The target is a nucleotide pyrophosphohydrolase from Candidatus Bathyarchaeota archaeon.

Target sequence: MSPCTFNEAKRLVRELVKAKGFPDDESALTQKLLWAFVELGEAADAYKKGESWNIISEELVDAIFYILDFIGLVEKTQGIEIDVDKIFLEKWKKNMERPKQYGQRRDIKRQNPSENSIEL

Starting minibinder sequence: NMDEEEFLDRYIAFSKKVGKKRDELYEELGELNAEADANGSEEVERQIAELIAEMNAYADKTMKELLALFDKFARDMAAAQ

Structure prediction before any mutation:
């Protein structure tokens, strides 16, 4: 089986939603976004508990499912096309063009308090 | 004031509560969908429509609660400066 692009993954998620009879009209947009936040919370819980990396990654993939579901539902309800792969590549290029950032805290004076570095 | 650790704890607790409710609603939806596939009655289809409306209403209300948590955290972080 060949690798899945983001656009292909979106299509597969939309097929699942239709096949299972999950909510699929414009009023369901909020719940798709909410479910993504829920799965990120589940991933955070798994990480804090020391669960395996596979379990943590599965929760993160669940969040990705809902994110792609949301994008596909926007396409359906607004009659537009959203090329996720193109958006990803454009964002990647912009980020690669940014200057290298240093993660050190105070040998390099913090210039904006809201930009405090967090070490994990 | 809520710090990052308290925010994360509240967010995790929220996620578990909402996820449990979501799972219950989806289980009920799955049962109704199976009944609709077997019988296809107008009553079962009405029950499905009502359940989907309940899910939408729950999500709308619950998203407001989550956004309020985000807003409180942002305000508390700003106040702590």

All structures and binding changes here are computed predictions, not laboratory measurements.

Round 1 makes two swaps on the binder's second helix, L66I+F70M. Both Leu66 and Phe70 rest against the target's Phe37. The variant is predicted to bind far more loosely than the starting sequence, which remains the working design. No reliable bound arrangement emerges, so there are no new contacts to read. The target's ring may need the particular shapes of the original side chains, but the blame cannot be assigned to either swap alone.

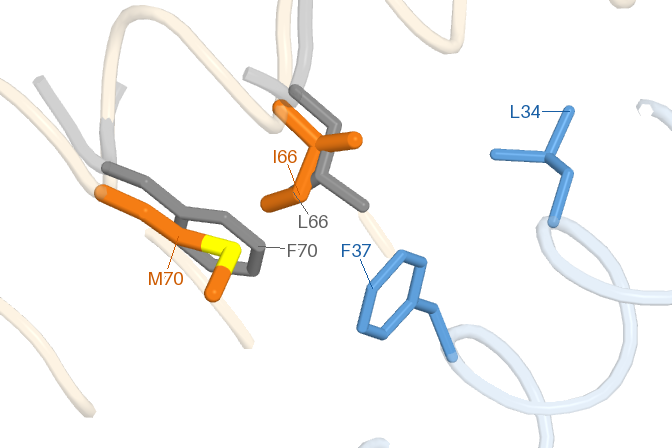
Close-up of L66I+F70M with the target's Leu34 and Phe37, showing old side chains in gray, new ones in orange and target residues in blue. In every panel, a dashed line is a polar contact in that particular model; the description keeps to bonds found in a majority of the models.

Round 2 tries Y26F on the first helix, where Tyr26 lies against the target's Phe22 and hydrogen-bonds to its Gln31 and Trp35. In the modelled complex, this swap enhances affinity and joins the working design. Phe26 gives up both hydrogen bonds but packs against Phe22 and Trp35. A plain ring probably suits these aromatic neighbours better than one whose hydroxyl must shed water to bind.

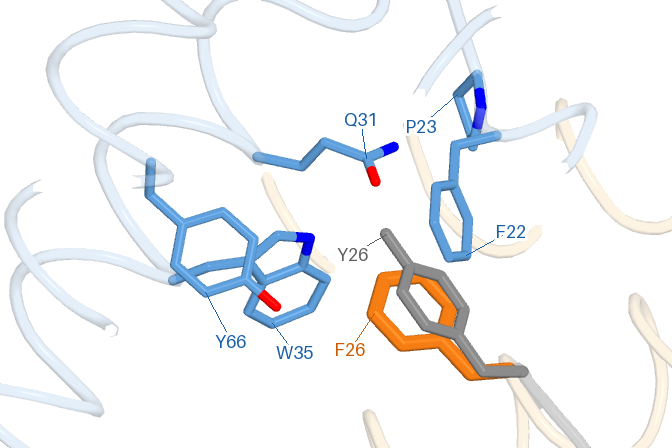
Y26F among the target's Phe22, Pro23, Gln31, Trp35 and Tyr66.

Round 3 tests R22Q. Arg22, on the first helix, lies along the target's Trp35 and forms a salt bridge with its Glu39. The change is predicted to hurt binding badly and is dropped. Gln22 still meets Trp35 and hydrogen-bonds to the target's Tyr66, but the salt bridge is gone, the binder shifts, and its Ser15 leaves the target's Val38. The positive charge seems to help hold this helix in place.

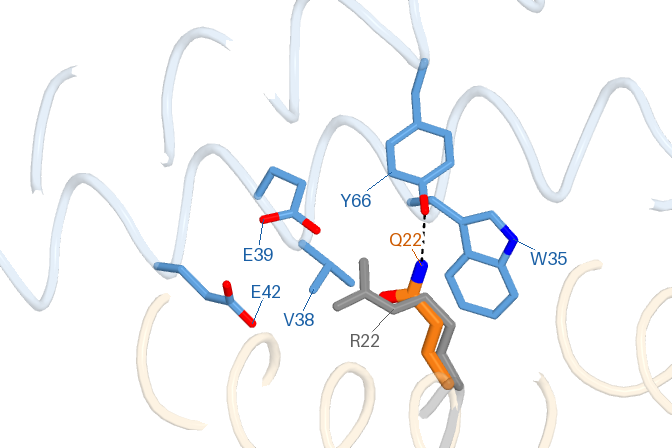
R22Q with the target's Trp35, Val38, Glu39, Glu42 and Tyr66.

Round 4 introduces M63K on the second helix, where Met63 nestles among the target's Thr30, Leu33, Leu34 and Phe37. With this swap, the binder is expected to bind far worse, so methionine stays. Lys63 makes only a hydrogen bond to Thr30, and the binder's Val18, Ile52 and Asn56 each lose a packing contact. A charged tip is probably too costly to bury in this mostly greasy patch.

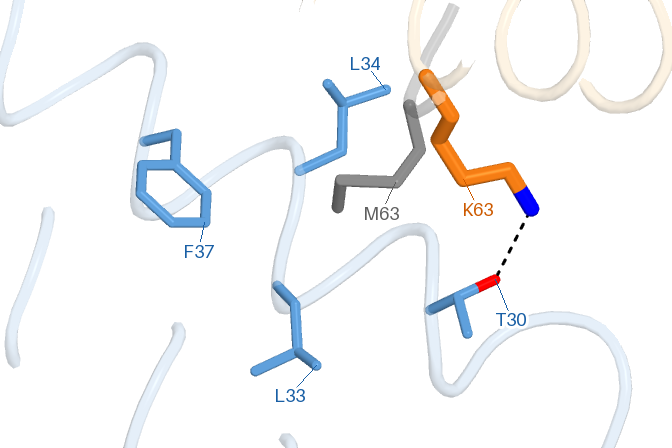
M63K facing the target's Thr30, Leu33, Leu34 and Phe37.

For round 5, consider T62K, one position away, where Thr62 touches the target's Leu34. It helps predicted binding and is carried forward. Lys62 also touches Leu34, while the binder's Lys16 stops packing against the target's Asp45 and the binder's Asp60 loses its hydrogen bond to the target's Thr30. These contacts do not explain the gain. Lysine may help because it favors a helix more than the branched threonine does, and can leave its charge in water.

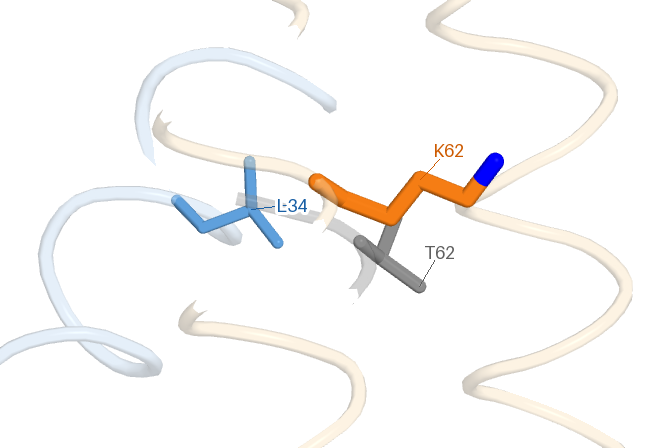
T62K beside the target's Leu34.

Round 6 applies R22K to the arginine that contacts the target's Trp35 and Glu39. Computed binding is on par with the working design, which keeps Arg22. Lys22 preserves both the packing and the salt bridge, and it also packs against and hydrogen-bonds to the target's Tyr66. The binder's Phe26 reaches the target's Pro23 as well. Since glutamine also bonds to Tyr66 yet fares poorly, charge is the likelier requirement here.

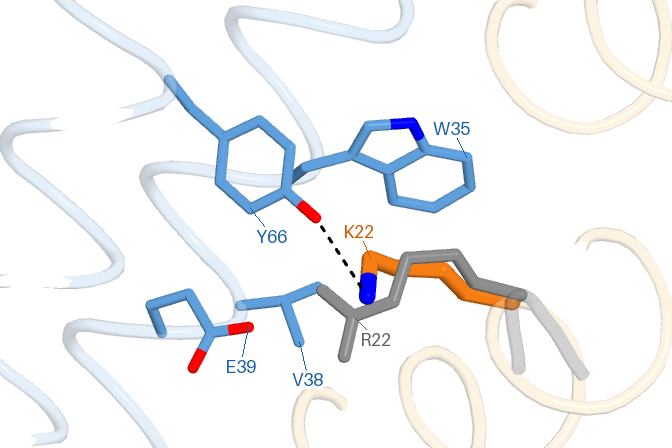
R22K with the target's Trp35, Val38, Glu39 and Tyr66.

Round 7 shortens a second-helix side chain with L67A. Leu67 has no lasting contact with the target. In the complex, the swap reduces modelled affinity, and it is set aside. Ala67 has no lasting contact either, so the interface offers no direct explanation. The leucine may support the binder's own fold or the neighbours that do touch the target.

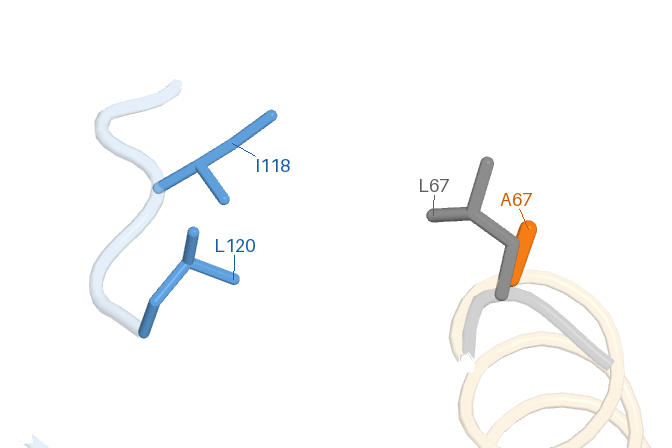
L67A shown with the target's Ile118 and Leu120.

Round 8 makes S15A on the first helix, where Ser15 sits against the target's Val38 and Gly41. The change is neutral for predicted binding and is not kept. Ala15 touches the same residues, suggesting that a small side chain is enough and the hydroxyl adds little.

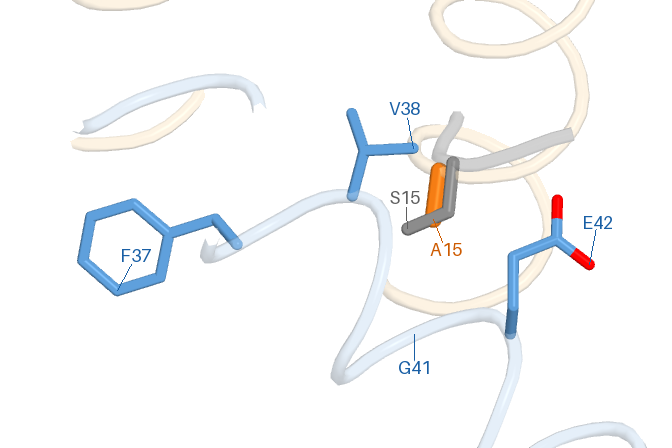
S15A opposite the target's Phe37, Val38, Gly41 and Glu42.

Round 9 pairs two first-helix swaps, G30A+N33H. The binder's Gly30 has no consistent partner on the target, while Asn33 hydrogen-bonds to the backbone of the target's Lys20. With both made, the binder is expected to bind better, and both enter the working design. His33 rests on the target's Gly21 and bonds to its backbone, whereas Ala30 still has no partner. Elsewhere, Asp60 regains its bond to the target's Thr30, and Asn56 loses its bond to the target's Ser27. Histidine may fit the target's loop better, and alanine may steady the helix, but their contributions cannot be separated.

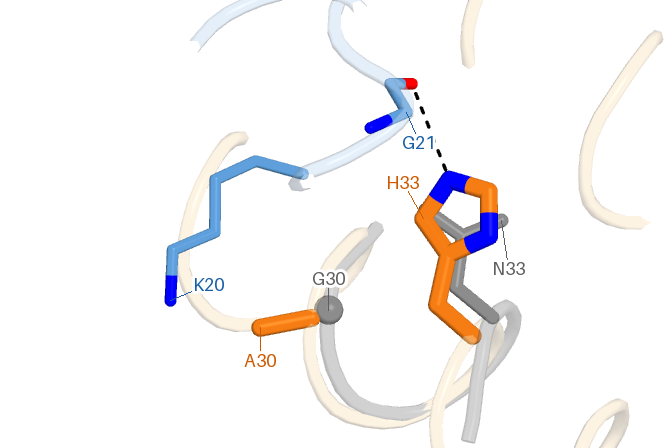
G30A+N33H with the target's Lys20 and Gly21.

Round 10 turns to N56A on the second helix, where Asn56 touches the target's Ser27 and hydrogen-bonds to its Gln31. The swap leaves predicted binding about the same, and asparagine stays. Ala56 only grazes those two residues. The polar contact may be worth little more than the bonds to water that it replaces.

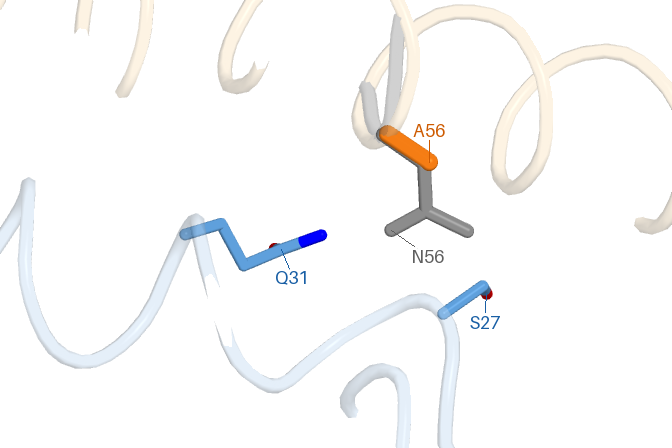
N56A near the target's Ser27 and Gln31, with the old binder laid onto the new pose.

Round 11 tries K62F. In the current working design, Lys62 only brushes the target's Leu34. The variant is predicted to bind much more loosely and is discarded. Phe62 does pack against Leu34. The binder's Ile12 and Asn56 also gain contacts with the target's Lys48 and Ser27, respectively, while Asp60 loses its bond to the target's Thr30. These changes hardly account for so large a drop. The position may be too exposed for a bulky hydrophobic ring, which would fit the better results with threonine and lysine.

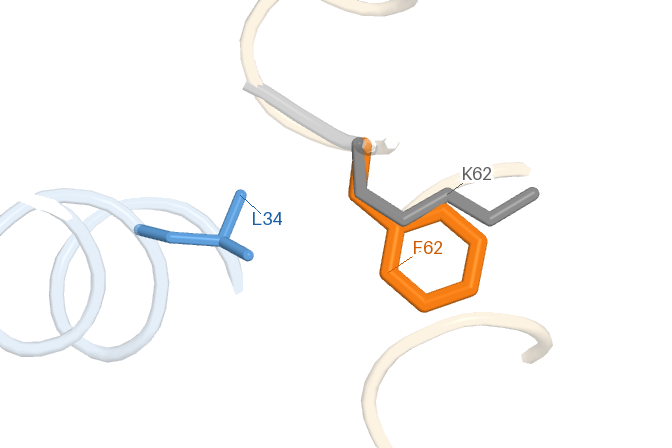
K62F beside the target's Leu34.

Round 12 combines S15A+R22K, replacing the serine against the target's Val38 and Gly41 and the arginine against its Trp35 and Glu39. In the modelled complex the pair is affinity-neutral, and neither swap is adopted. The original contacts persist, Lys22 adds the target's Tyr66, and Phe26 again reaches the target's Pro23. Two conservative swaps apparently offer no more together than apart.

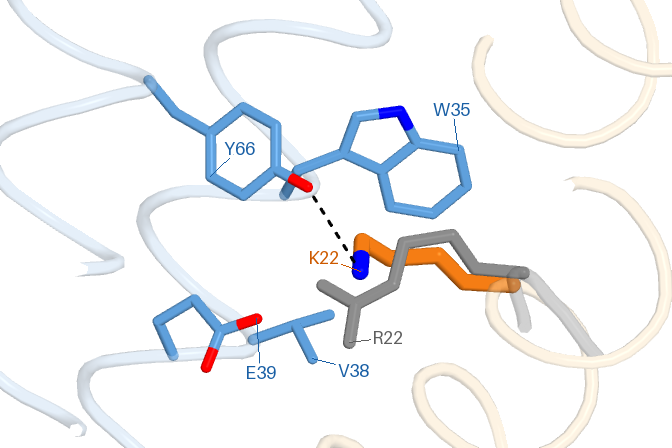
The R22K swap of S15A+R22K, with the target's Trp35, Val38, Glu39 and Tyr66.

Round 13 lengthens an acidic side chain on the second helix with D60E. Asp60 hydrogen-bonds to the target's Thr30. The change has little effect on computed binding, so aspartate remains. Glu60 keeps the bond and also packs against Thr30, and the binder's Lys16 settles back against the target's Asp45. There seems to be room for either acid, with no clear reward for the added contact.

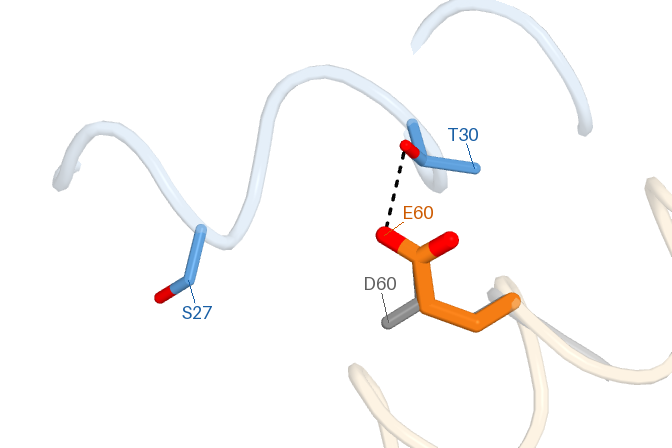
D60E with the target's Ser27 and Thr30.

Round 14 makes L29Q on the first helix, where Leu29 leans on Phe22 in a loop of the target. With glutamine there, the binder is expected to bind far worse, and the swap is rejected. Gln29 still touches Phe22 and adds a hydrogen bond to the backbone of the target's Gly21. The second helix gains a bond to the target's Ser27 and loses the one to its Thr30. The new bonds probably cannot make up for losing a hydrophobic cover over the ring.

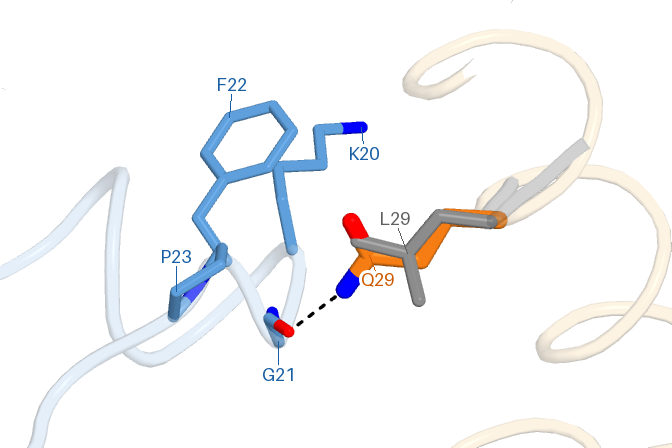
L29Q beside the target's Lys20, Gly21, Phe22 and Pro23.

In round 15, take L29S, which replaces the same leucine on the target's Phe22 with something smaller. It sharply weakens predicted binding, and Leu29 stays. Ser29 makes no sustained contact, and the binder's Ile52 comes away from the target's Pro23, although Asn56 gains a bond to the target's Ser27. Two polar replacements of different sizes both fare badly, which points to a need for nonpolar bulk.

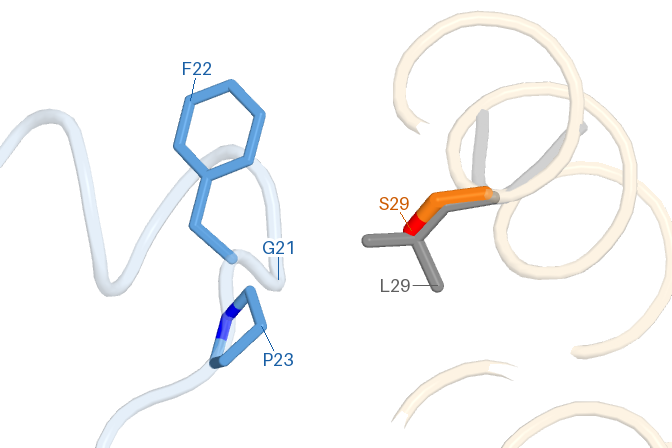
L29S beside the target's Gly21, Phe22 and Pro23.

Round 16 repeats S15A alone, now on the design carrying Ala30 and His33. Ser15 still sits against the target's Val38 and Gly41. Predicted binding is level with the working design, which is unchanged. Ala15 keeps both contacts, again implying that the hydroxyl is dispensable.

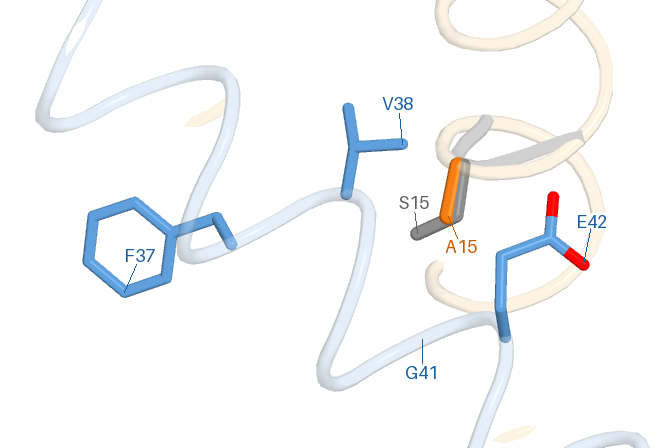
S15A with the target's Phe37, Val38, Gly41 and Glu42.

Round 17 alters both helices with R22K+D60E. Arg22 engages the target's Trp35 and Glu39, and Asp60 bonds to the target's Thr30. For the complex, modelled affinity is about the same, and the pair is not kept. Those contacts all survive, with Lys22 adding packing and a hydrogen bond to the target's Tyr66, and Glu60 adding packing against Thr30. Each swap conserves charge, which is probably why so little changes.

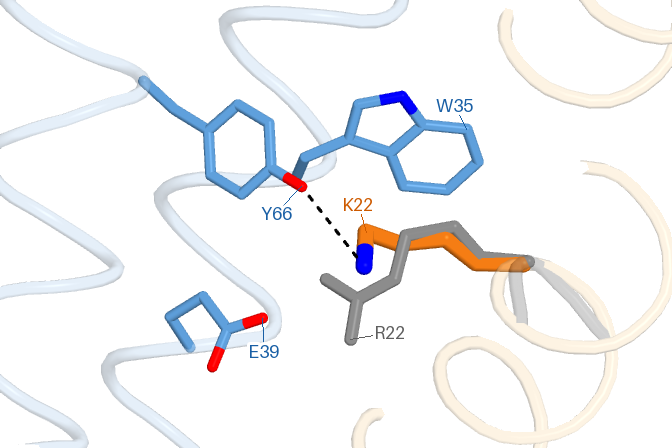
The R22K swap of R22K+D60E, with the target's Trp35, Glu39 and Tyr66 and the old binder laid onto the new pose.

Round 18 tests R22K+F73G. Arg22 meets the target's Trp35 and Glu39, while Phe73, on the second helix, has no regular contact with the target. The change is predicted to be neutral for binding, so the working design stands. Lys22 keeps both partners and hydrogen-bonds to the target's Tyr66, and Gly73 forms no regular contact. The ring at position 73 seems to matter little, at least alongside Lys22.

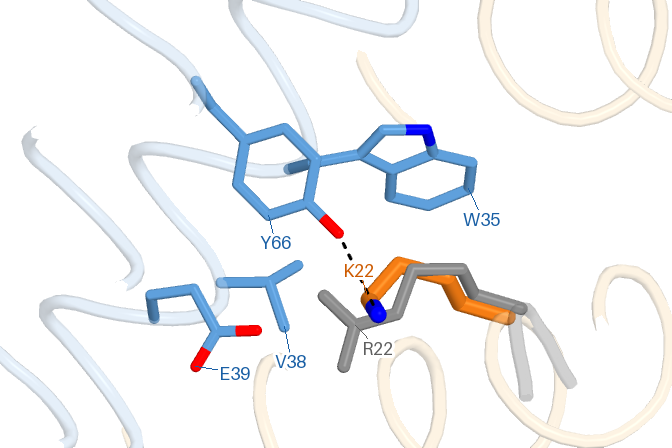
The R22K swap of R22K+F73G, with the target's Trp35, Val38, Glu39 and Tyr66.

The best design overall is the working design from round 9. It carries Y26F+G30A+N33H+T62K, has a confidently modelled interface, and is predicted to bind far better than the start.

Final sequence: NMDEEEFLDRYIAFSKKVGKKRDELFEELAELHAEADANGSEEVERQIAELIAEMNAYADKKMKELLALFDKFARDMAAAQ

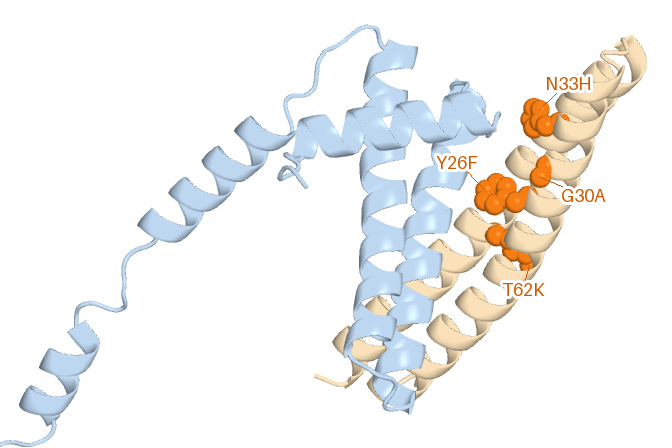
The whole final complex, with the target in pale blue, the binder in pale orange and the side chains that differ from the start as orange spheres.

Against this target, the predictions favor hydrophobic cover over two areas. One is the target's Phe22, Pro23 and Trp35, met by the binder's Phe26, Leu29, Ile52 and Met55. Here phenylalanine is preferred to tyrosine at 26, and leucine to a polar residue at 29. The other is the target's helical face around Leu33, Leu34 and Phe37, met by the binder's Phe14, Val18, Met63, Leu66 and Phe70. Methionine suits position 63, and the pair at 66 and 70 is best left intact.

The predictions also favor a positive charge at binder position 22, either arginine or lysine, opposite the target's Glu39. The binder's Asp9 and Lys16 form further salt bridges, to the target's Lys48 and Asp45, though no round tests them. Lysine is the preferred residue of those tried at 62, and His33, against the target's Gly21, is favored together with Ala30. There is more freedom at binder positions 15 (serine or alanine), 56 (asparagine or alanine) and 60 (either acid).

The computed outcomes argue against removing the binder's charge at 22, adding one at 63, making 29 polar, placing phenylalanine at 62, or trimming Leu67 just because it lacks a target contact. Extra contacts alone are a poor guide, since several swaps add hydrogen bonds or packing without any predicted gain in binding.